Substitutions in a minibinder against a pentapeptide repeat protein

The target is a pentapeptide repeat-containing protein from Enterobacteriaceae, or possibly one domain of it.

Target sequence: KVVYFINNVAAHNNTIEIPQTVNGGYDFSHLSLKGIVIKDEDLSNSNFAGCRLQNAIFQDCNMYKTNFYYAIMEKILFDDCILDDSNFAQIKMADGTLNACSAMHVQFYNAAMNRANIKNTFLDYSNFYMAYMAEVNLYKVIAPYVNLFKAD

Starting binder: MKRSREALIAYLEFLLALQERVAESAVRAAASGGISEEEILEIYEGHMARLERKIERVERRIEEVDRE

Modelled complex:
């Protein structure tokens, strides 16, 4: 399954290898991964910067310290994922969903998140400075010490 | 192969540490008074159950590696 996932990503983007990051994750940066469904994978320390991830589904994944900087992720679903210490700065995530996630210490600086749904999720210490959050739906969220300064 | 025995053990240790992070968050939330203790416990227990399932799965994968 793991080999199938990496090979599928490589084939989808007409590349024969996916480099590893310094910390043991995978570098998927700038790939098109629209609509990809990933379940039960350890993607910690992986780089998704600049990816096109519209309509992707990540379910039951370890995504600790992942980088999504500048990724396009409208309508993405993160379900039962570990996102702690990740970088979501400058993302486009309108209509996206975080369900049943741990997302403590996440950077959402300048993130475009209008109409996002965040539910059953821990957001402790996450930074939403200058984020666009019109019509965001928050349900059963625990979020001590979040920074909402200049968030819209 | 994405996961060696060493990587699985590191992930297991991380999951155990994350249980502590979740427990600490529940305590912070209760101290803040922003949501009811009943709702905090519901969210906490749900996350702990999900983490326990992940831990069990990782433990089984370690056993599988040890049989090779």
């Amino acid at each position: 399954k793991v080999v199938y996932f990496i090979n599928n990503v490589a084939a989808h983007n007409n590349t024969i290898e996916i480099p590893q990051t310094v910390n043991g994750g995978y570098d998927f940066s700038h790939l098109s991964l629209k609509g990809i469904v990933i379940k039960d994978e350890d993607l910690s320390n992986s780089n998704f910067a600049g990816c096109r991830l519209q309509n992707a589904i990540f379910q039951d994944c370890n995504m600790y310290k992942t980088n999504f900087y500048y990724a396009i992720m409208e309508k993405i679903l993160f379900d039962d994922c570990i996102l702690d210490d990740s970088n979501f700065a400058q993302i486009k995530m309108a209509d996206g969903t975080l369900n049943a996630c741990s997302a403590m210490h996440v950077q959402f600086y300048n993130a475009a998140m209008n109409r996002a749904n965040i539910k059953n999720t821990f957001l402790d210490y996450s930074n939403f400075y200058m984020a666009y959050m019109a019509e965001v739906n928050l349900y059963k969220v625990i979020a001590p010490y979040v920074n909402l300064f200049k968030a819209d | 192969m994405k996961r060696s025995r060493e990587a699985l053990i590191a992930y297991l240790e991380f999951l155990l540490a994350l249980q502590e992070r979740v427990a600490e968050s529940a305590v912070r939330a209760a101290a803040s008074g922003g949501i009811s203790e009943e709702e905090i416990l519901e969210i906490y227990e749900g996350h702990m159950a999900r983490l326990e399932r992940k831990i069990e799965r990782v433990e089984r994968r370690i056993e599988e590696v040890d049989r090779e």

All structures and effects on binding here are computed, and none has been tested by experiment.

Trial 1. In the binder's second helix, glutamate 42, which forms a salt bridge with target Lys140, is changed to valine. The substitution is predicted to be neutral, and the starting design remains the incumbent. Val42 only grazes the lysine, so this ion pair seems to contribute little.

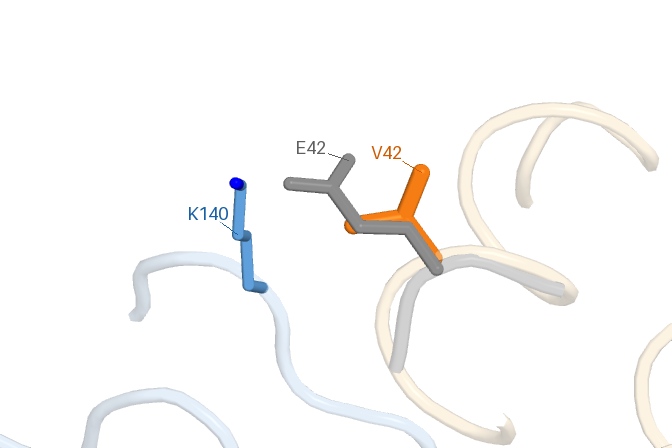
Glutamate 42 to valine beside target Lys140, with the old side chain in gray, the new one in orange and the target in blue. Each close-up shows one of several predicted models, with close polar atoms joined by dashes; the text counts only contacts that most of the models share.

Trial 2. The first helix takes tyrosine 11 to asparagine and serine 25 to glycine. Tyr11 rests against target Asn62, while Ser25 touches target Phe122 and hydrogen-bonds to Asp124. The pair underperforms in silico. Asn11 makes a hydrogen bond to Asn62, but Gly25 is nearly out of contact. Lost packing, the missing hydroxyl or glycine's poor helix propensity could each be responsible.

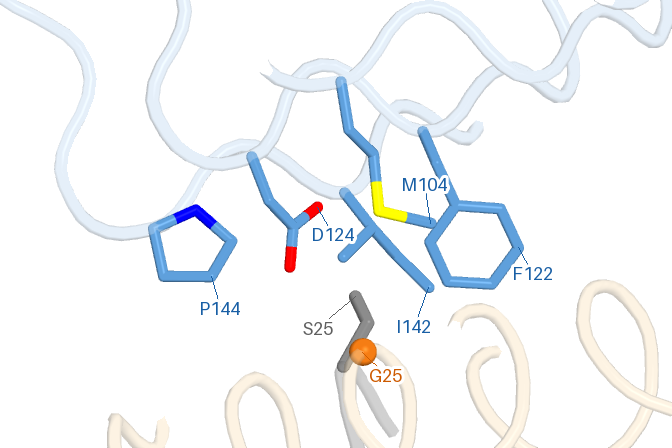
Serine 25 to glycine, with target Phe122, Asp124 and their neighbors.

Trial 3. Lysine 54 to arginine alters a second-helix residue that pairs with target Asp60 and Asp80 and hydrogen-bonds to the Asp80 backbone. Computed binding is essentially unchanged, and the incumbent stays. Arg54 keeps the Asp80 interactions, trades the Asp60 salt bridge for packing, and reaches target Ile82 and the Cys61 backbone. Either cation appears to suit this acidic patch.

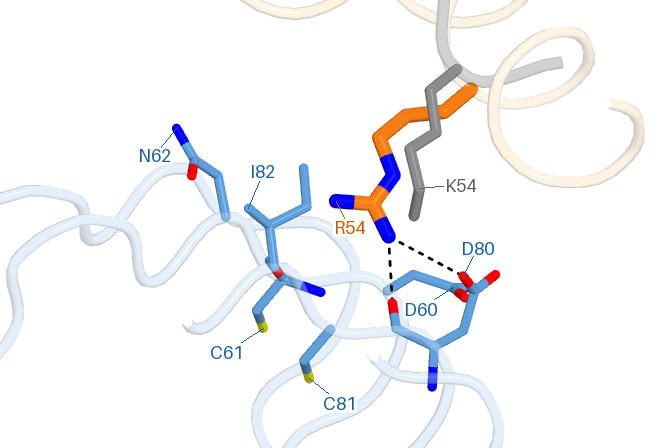
Lysine 54 to arginine, near target Asp60, Cys61, Asp80 and Ile82.

Trial 4. About a turn further along, arginine 57, which bridges target Asp40 and Asp60, goes to glycine. This is predicted to be deleterious. Gly57 has no lasting contact with the target. The likely cost is the lost charge pairing, perhaps compounded by a more flexible helix.

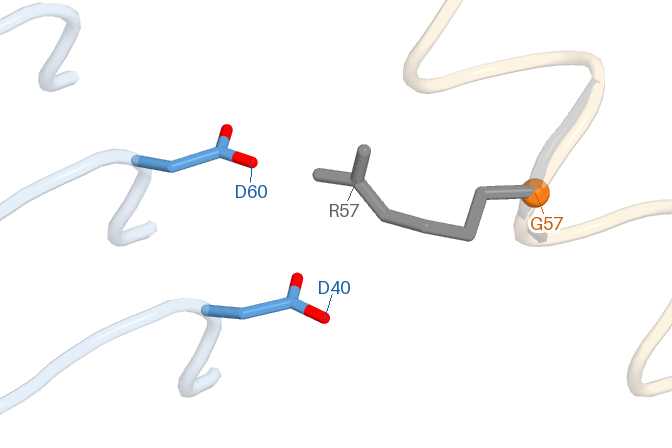
Arginine 57 to glycine, opposite target Asp40 and Asp60.

Trial 5. Arginine 3 to tyrosine comes with isoleucine 43 to glutamate. Arg3, in the binder's N-terminal loop, forms a salt bridge with target Asp42; Ile43, in the second helix, lies against target Phe122, Lys140 and Ile142. The variant ranks worse. Tyr3 loses the salt bridge, though it still hydrogen-bonds to the Asp42 backbone and adds a bond to target Glu41. Glu43 keeps the old neighbors and adds target Asn120, without forming an ion pair with Lys140. A carboxylate against Phe122 and Ile142 is plausibly costly, but the effects cannot be separated.

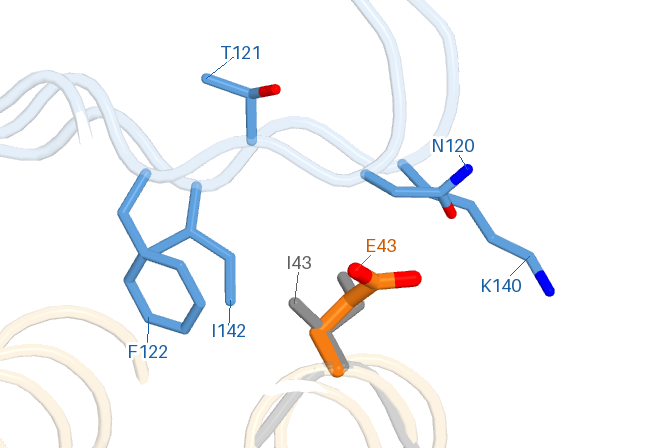
Isoleucine 43 to glutamate, among target Asn120, Phe122, Lys140 and Ile142.

Trial 6. Glutamate 42 to aspartate shortens the binder's salt-bridge partner for target Lys140. The design ranks about level with the incumbent and is not kept. Asp42 of the binder still pairs with the lysine. Taken with the valine result, this suggests a position indifferent to both reach and charge.

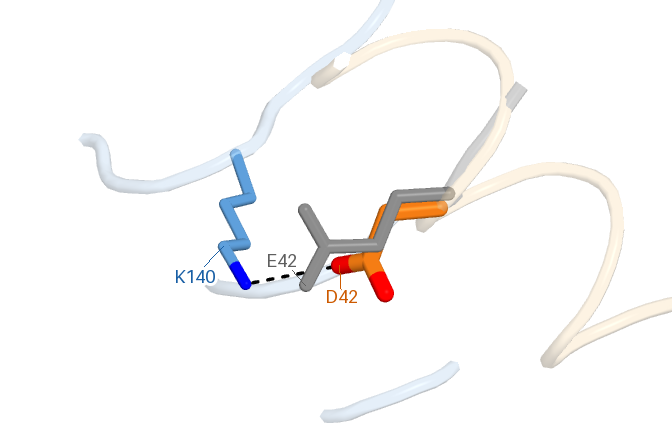
Glutamate 42 to aspartate, next to target Lys140.

Trial 7. This trial combines arginine 28 to asparagine, glutamate 42 to histidine and lysine 54 to asparagine. Arg28, on the first helix, pairs with target Asp124 and lies against Tyr125, Pro144 and Tyr145; binder Glu42 pairs with target Lys140, and Lys54 with target Asp60 and Asp80. Computed binding goes down sharply. The binder can no longer be placed reliably, so there are no new contacts to interpret. Since position 42 has been tolerant, suspicion falls on removing cations from widely separated acidic sites.

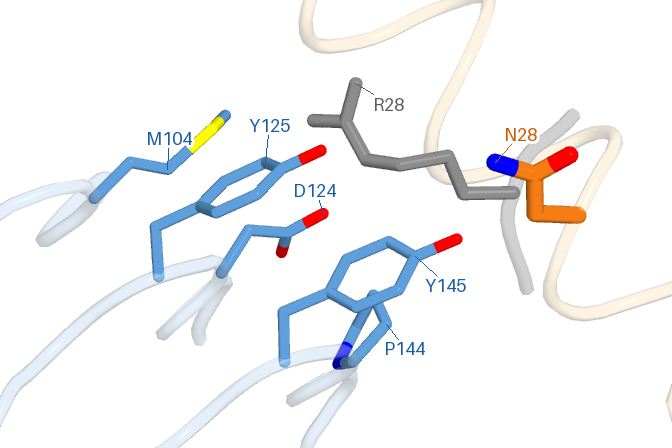
Arginine 28 to asparagine, with target Asp124, Tyr125, Pro144 and Tyr145.

Trial 8. Lysine 2 to arginine is paired with lysine 54 to arginine. Lys2, in the N-terminal loop, touches target Val2 and Tyr26, and Lys54 engages target Asp60 and Asp80. The combination is predicted to be neutral and is set aside. Arg2 finds no stable partner, Arg54 behaves as before, and binder Arg57 loses its bridge to Asp60. The original Lys2 contacts appear dispensable.

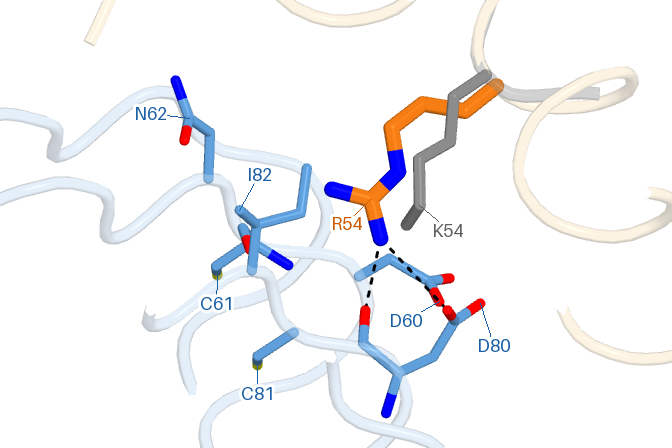
Lysine 54 to arginine, shown with target Asp60, Cys61, Asp80 and Ile82.

Trial 9. Leucine 18, in the middle of the first helix and against target Ile82, becomes proline. The change is computed to be unfavorable. Pro18 still touches Ile82, but on the other helix Lys54 loses its salt bridge to target Asp80. Proline lacks the amide hydrogen a helix needs, so a distortion may spread across the binding face.

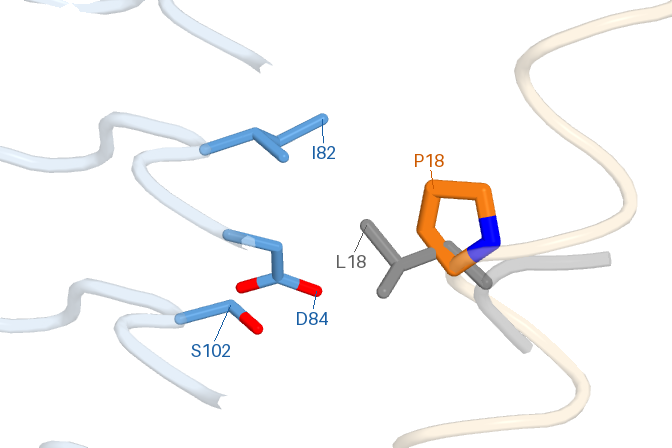
Leucine 18 to proline, near target Ile82, Asp84 and Ser102.

Trial 10. Isoleucine 43 to leucine moves the branch point of the side chain that sits on target Phe122, Lys140 and Ile142. The design underperforms in silico. Leu43 keeps Phe122 and Ile142 and picks up target Asn120, but leaves Lys140. As the residues are isomers, shape probably matters here as well as hydrophobicity.

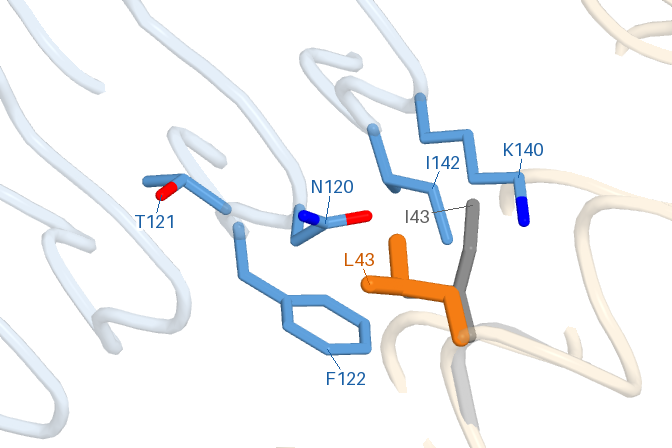
Isoleucine 43 to leucine, with target Asn120, Phe122, Lys140 and Ile142.

Trial 11. Arginine 50 to glutamate reverses the charge of a second-helix residue that pairs with target Asp80 and touches Ala100. Computed binding goes down. Glu50 puts its carboxylate close to that of Asp80, and binder Lys54 also loses its bridge to this aspartate. Repulsion in place of attraction is the likely explanation.

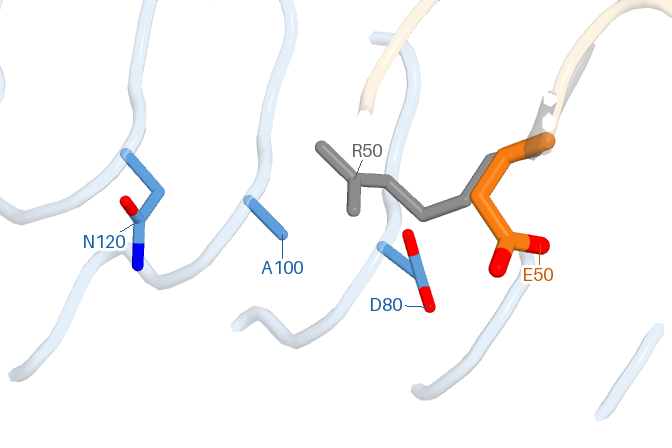
Arginine 50 to glutamate, facing target Asp80, Ala100 and Asn120.

Trial 12. The substitutions are alanine 31 to lysine, glutamate 39 to aspartate and isoleucine 43 to valine. Ala31, on the first helix, has no regular target contact; Glu39, early in the second, leans on target Lys140; Ile43 meets target Phe122, Lys140 and Ile142. The set is predicted to be beneficial and becomes the incumbent. Lys31 stays clear of the target, Asp39 remains on Lys140, and Val43 keeps the isoleucine's partners while adding target Asn120. Binder Ile35 and Glu42 now also nestle against Lys140. Shorter side chains may let this end sit closer, though no single substitution can be credited.

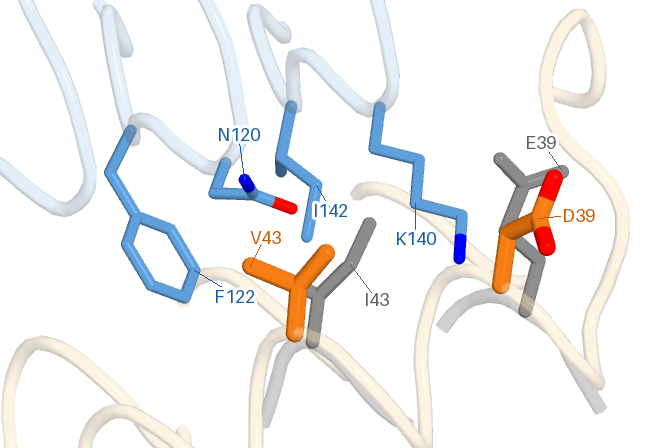
Isoleucine 43 to valine and glutamate 39 to aspartate, by target Asn120, Phe122, Lys140 and Ile142.

Trial 13. Tyrosine 11 to glutamine is combined with lysine 54 to isoleucine. Tyr11 rests on target Asn62, and Lys54 bridges target Asp60 and Asp80. The variant ranks far worse than the incumbent. Gln11 hydrogen-bonds to target Asp42, Ile54 only brushes target Ile82, and binder Phe14 slips off Ile82. Both of the severe losses so far remove the charge at 54, whereas arginine is tolerated there. That implicates the cation, although its removal is never tested alone.

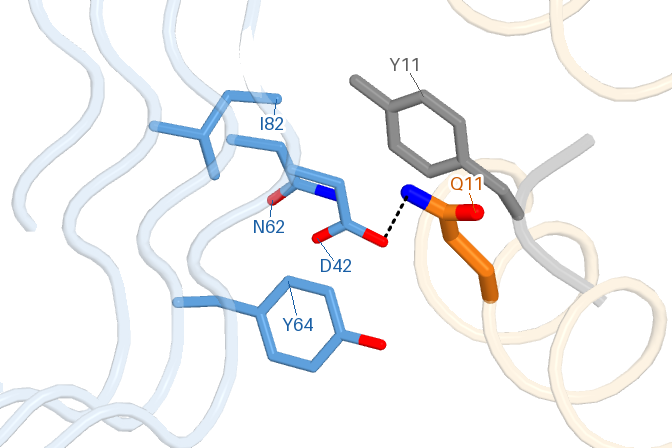
Tyrosine 11 to glutamine, near target Asp42, Asn62, Tyr64 and Ile82.

Trial 14. Phenylalanine 14 to valine shrinks a first-helix side chain lying on target Tyr64 and Ile82. The substitution is computed to be favorable and is carried forward. Val14 keeps the same partners, while binder Tyr11 reaches target Asp42, and Arg3 gains a salt bridge to target Glu41 and a hydrogen bond to the Asp40 backbone. The ring may have been too bulky for the helix to seat well.

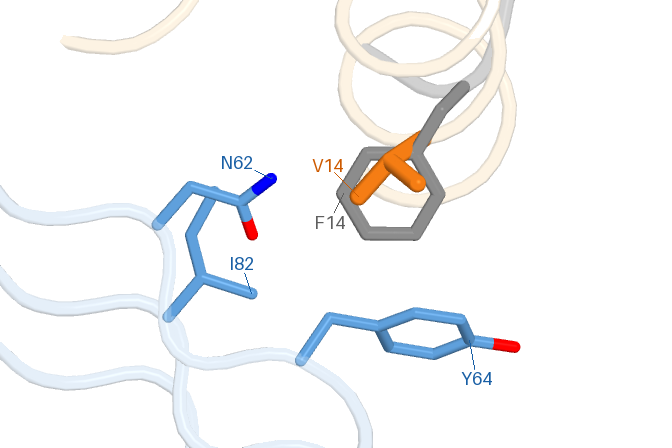
Phenylalanine 14 to valine, against target Asn62, Tyr64 and Ile82.

Trial 15. Isoleucine 35 goes to valine, and valine 43 returns to isoleucine. Ile35, in the loop between the helices, now only skims target Lys140, Val141 and Ile142; Val43 contacts target Phe122, Lys140 and Ile142. The result is predicted to be neutral, so the incumbent stands. Val35 just grazes Val141, Ile43 takes over the valine's contacts, and the new Arg3 interactions lapse. Position 43 seems to accept either β-branched residue, which cautions against crediting valine for the gain in trial 12.

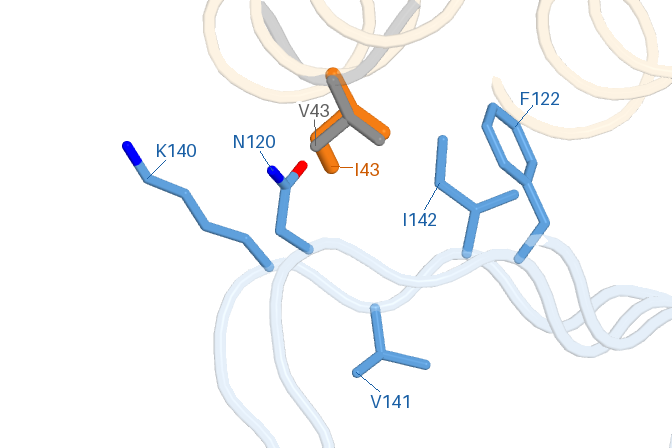
Valine 43 to isoleucine, with target Phe122, Lys140, Ile142 and nearby residues.

Trial 16. The first helix takes alanine 17 to methionine and leucine 18 to isoleucine. Ala17 makes no consistent target contact, while Leu18 touches target Ile82 and Ser102. The pair outperforms the incumbent in silico and replaces it. Met17 reaches target Tyr64, and Ile18 keeps Ile82 while exchanging Ser102 for target Asp84. Broader nonpolar coverage of Tyr64 and Ile82 is a plausible reason, though neither change is isolated. Arg3 again loses its links to target Asp40 and Glu41, so these appear inessential.

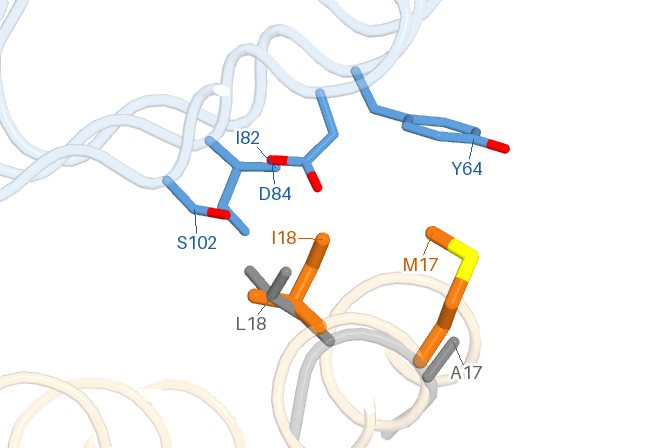
Leucine 18 to isoleucine and alanine 17 to methionine, with target Tyr64, Ile82, Asp84 and Ser102.

The design from trial 16 is the best overall and ranks far better than the start, with a confidently predicted interface. It carries Val14, Met17, Ile18, Lys31, Asp39 and Val43.

Final binder: MKRSREALIAYLEVLLMIQERVAESAVRAAKSGGISEEDILEVYEGHMARLERKIERVERRIEEVDRE

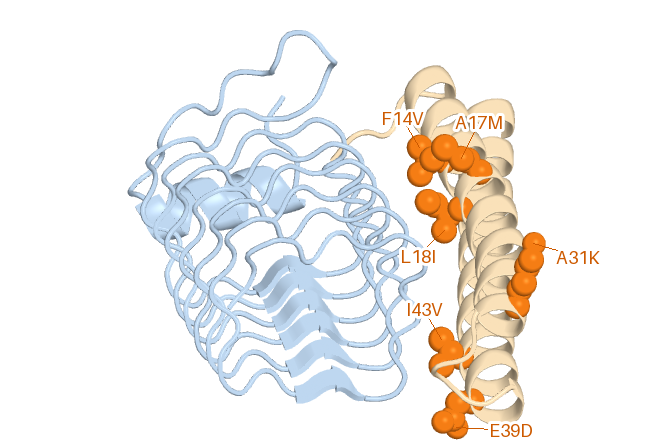
The whole final complex, with the target in pale blue, the binder in pale orange and the side chains that differ from the start as orange spheres.

The predictions favor a binder that meets the target's aspartates with long, positively charged side chains. On the second helix, Arg50, lysine or arginine at 54, and Arg57 cover target Asp80, Asp60 and Asp40. Binder Arg61 also pairs with target Asp40, Arg21 with Asp84 and Asp85, and Arg28 with Asp124, though none of these is tested alone.

Among these charges, the models prefer well-fitted nonpolar residues: valine rather than phenylalanine at 14, accompanied by Met17 and Ile18, over target Tyr64 and Ile82, and valine or isoleucine at 43 over target Phe122 and Ile142. Binder Val22, Ser25 and His47 also surround Phe122. Tyr11 and Ser25 are worth keeping on weaker evidence, since they are replaced only in combinations, while position 42 is permissive. The predictions argue against removing or reversing the cations facing the aspartates, against leucine and probably glutamate at 43, and against proline or glycine at contact positions within the helices.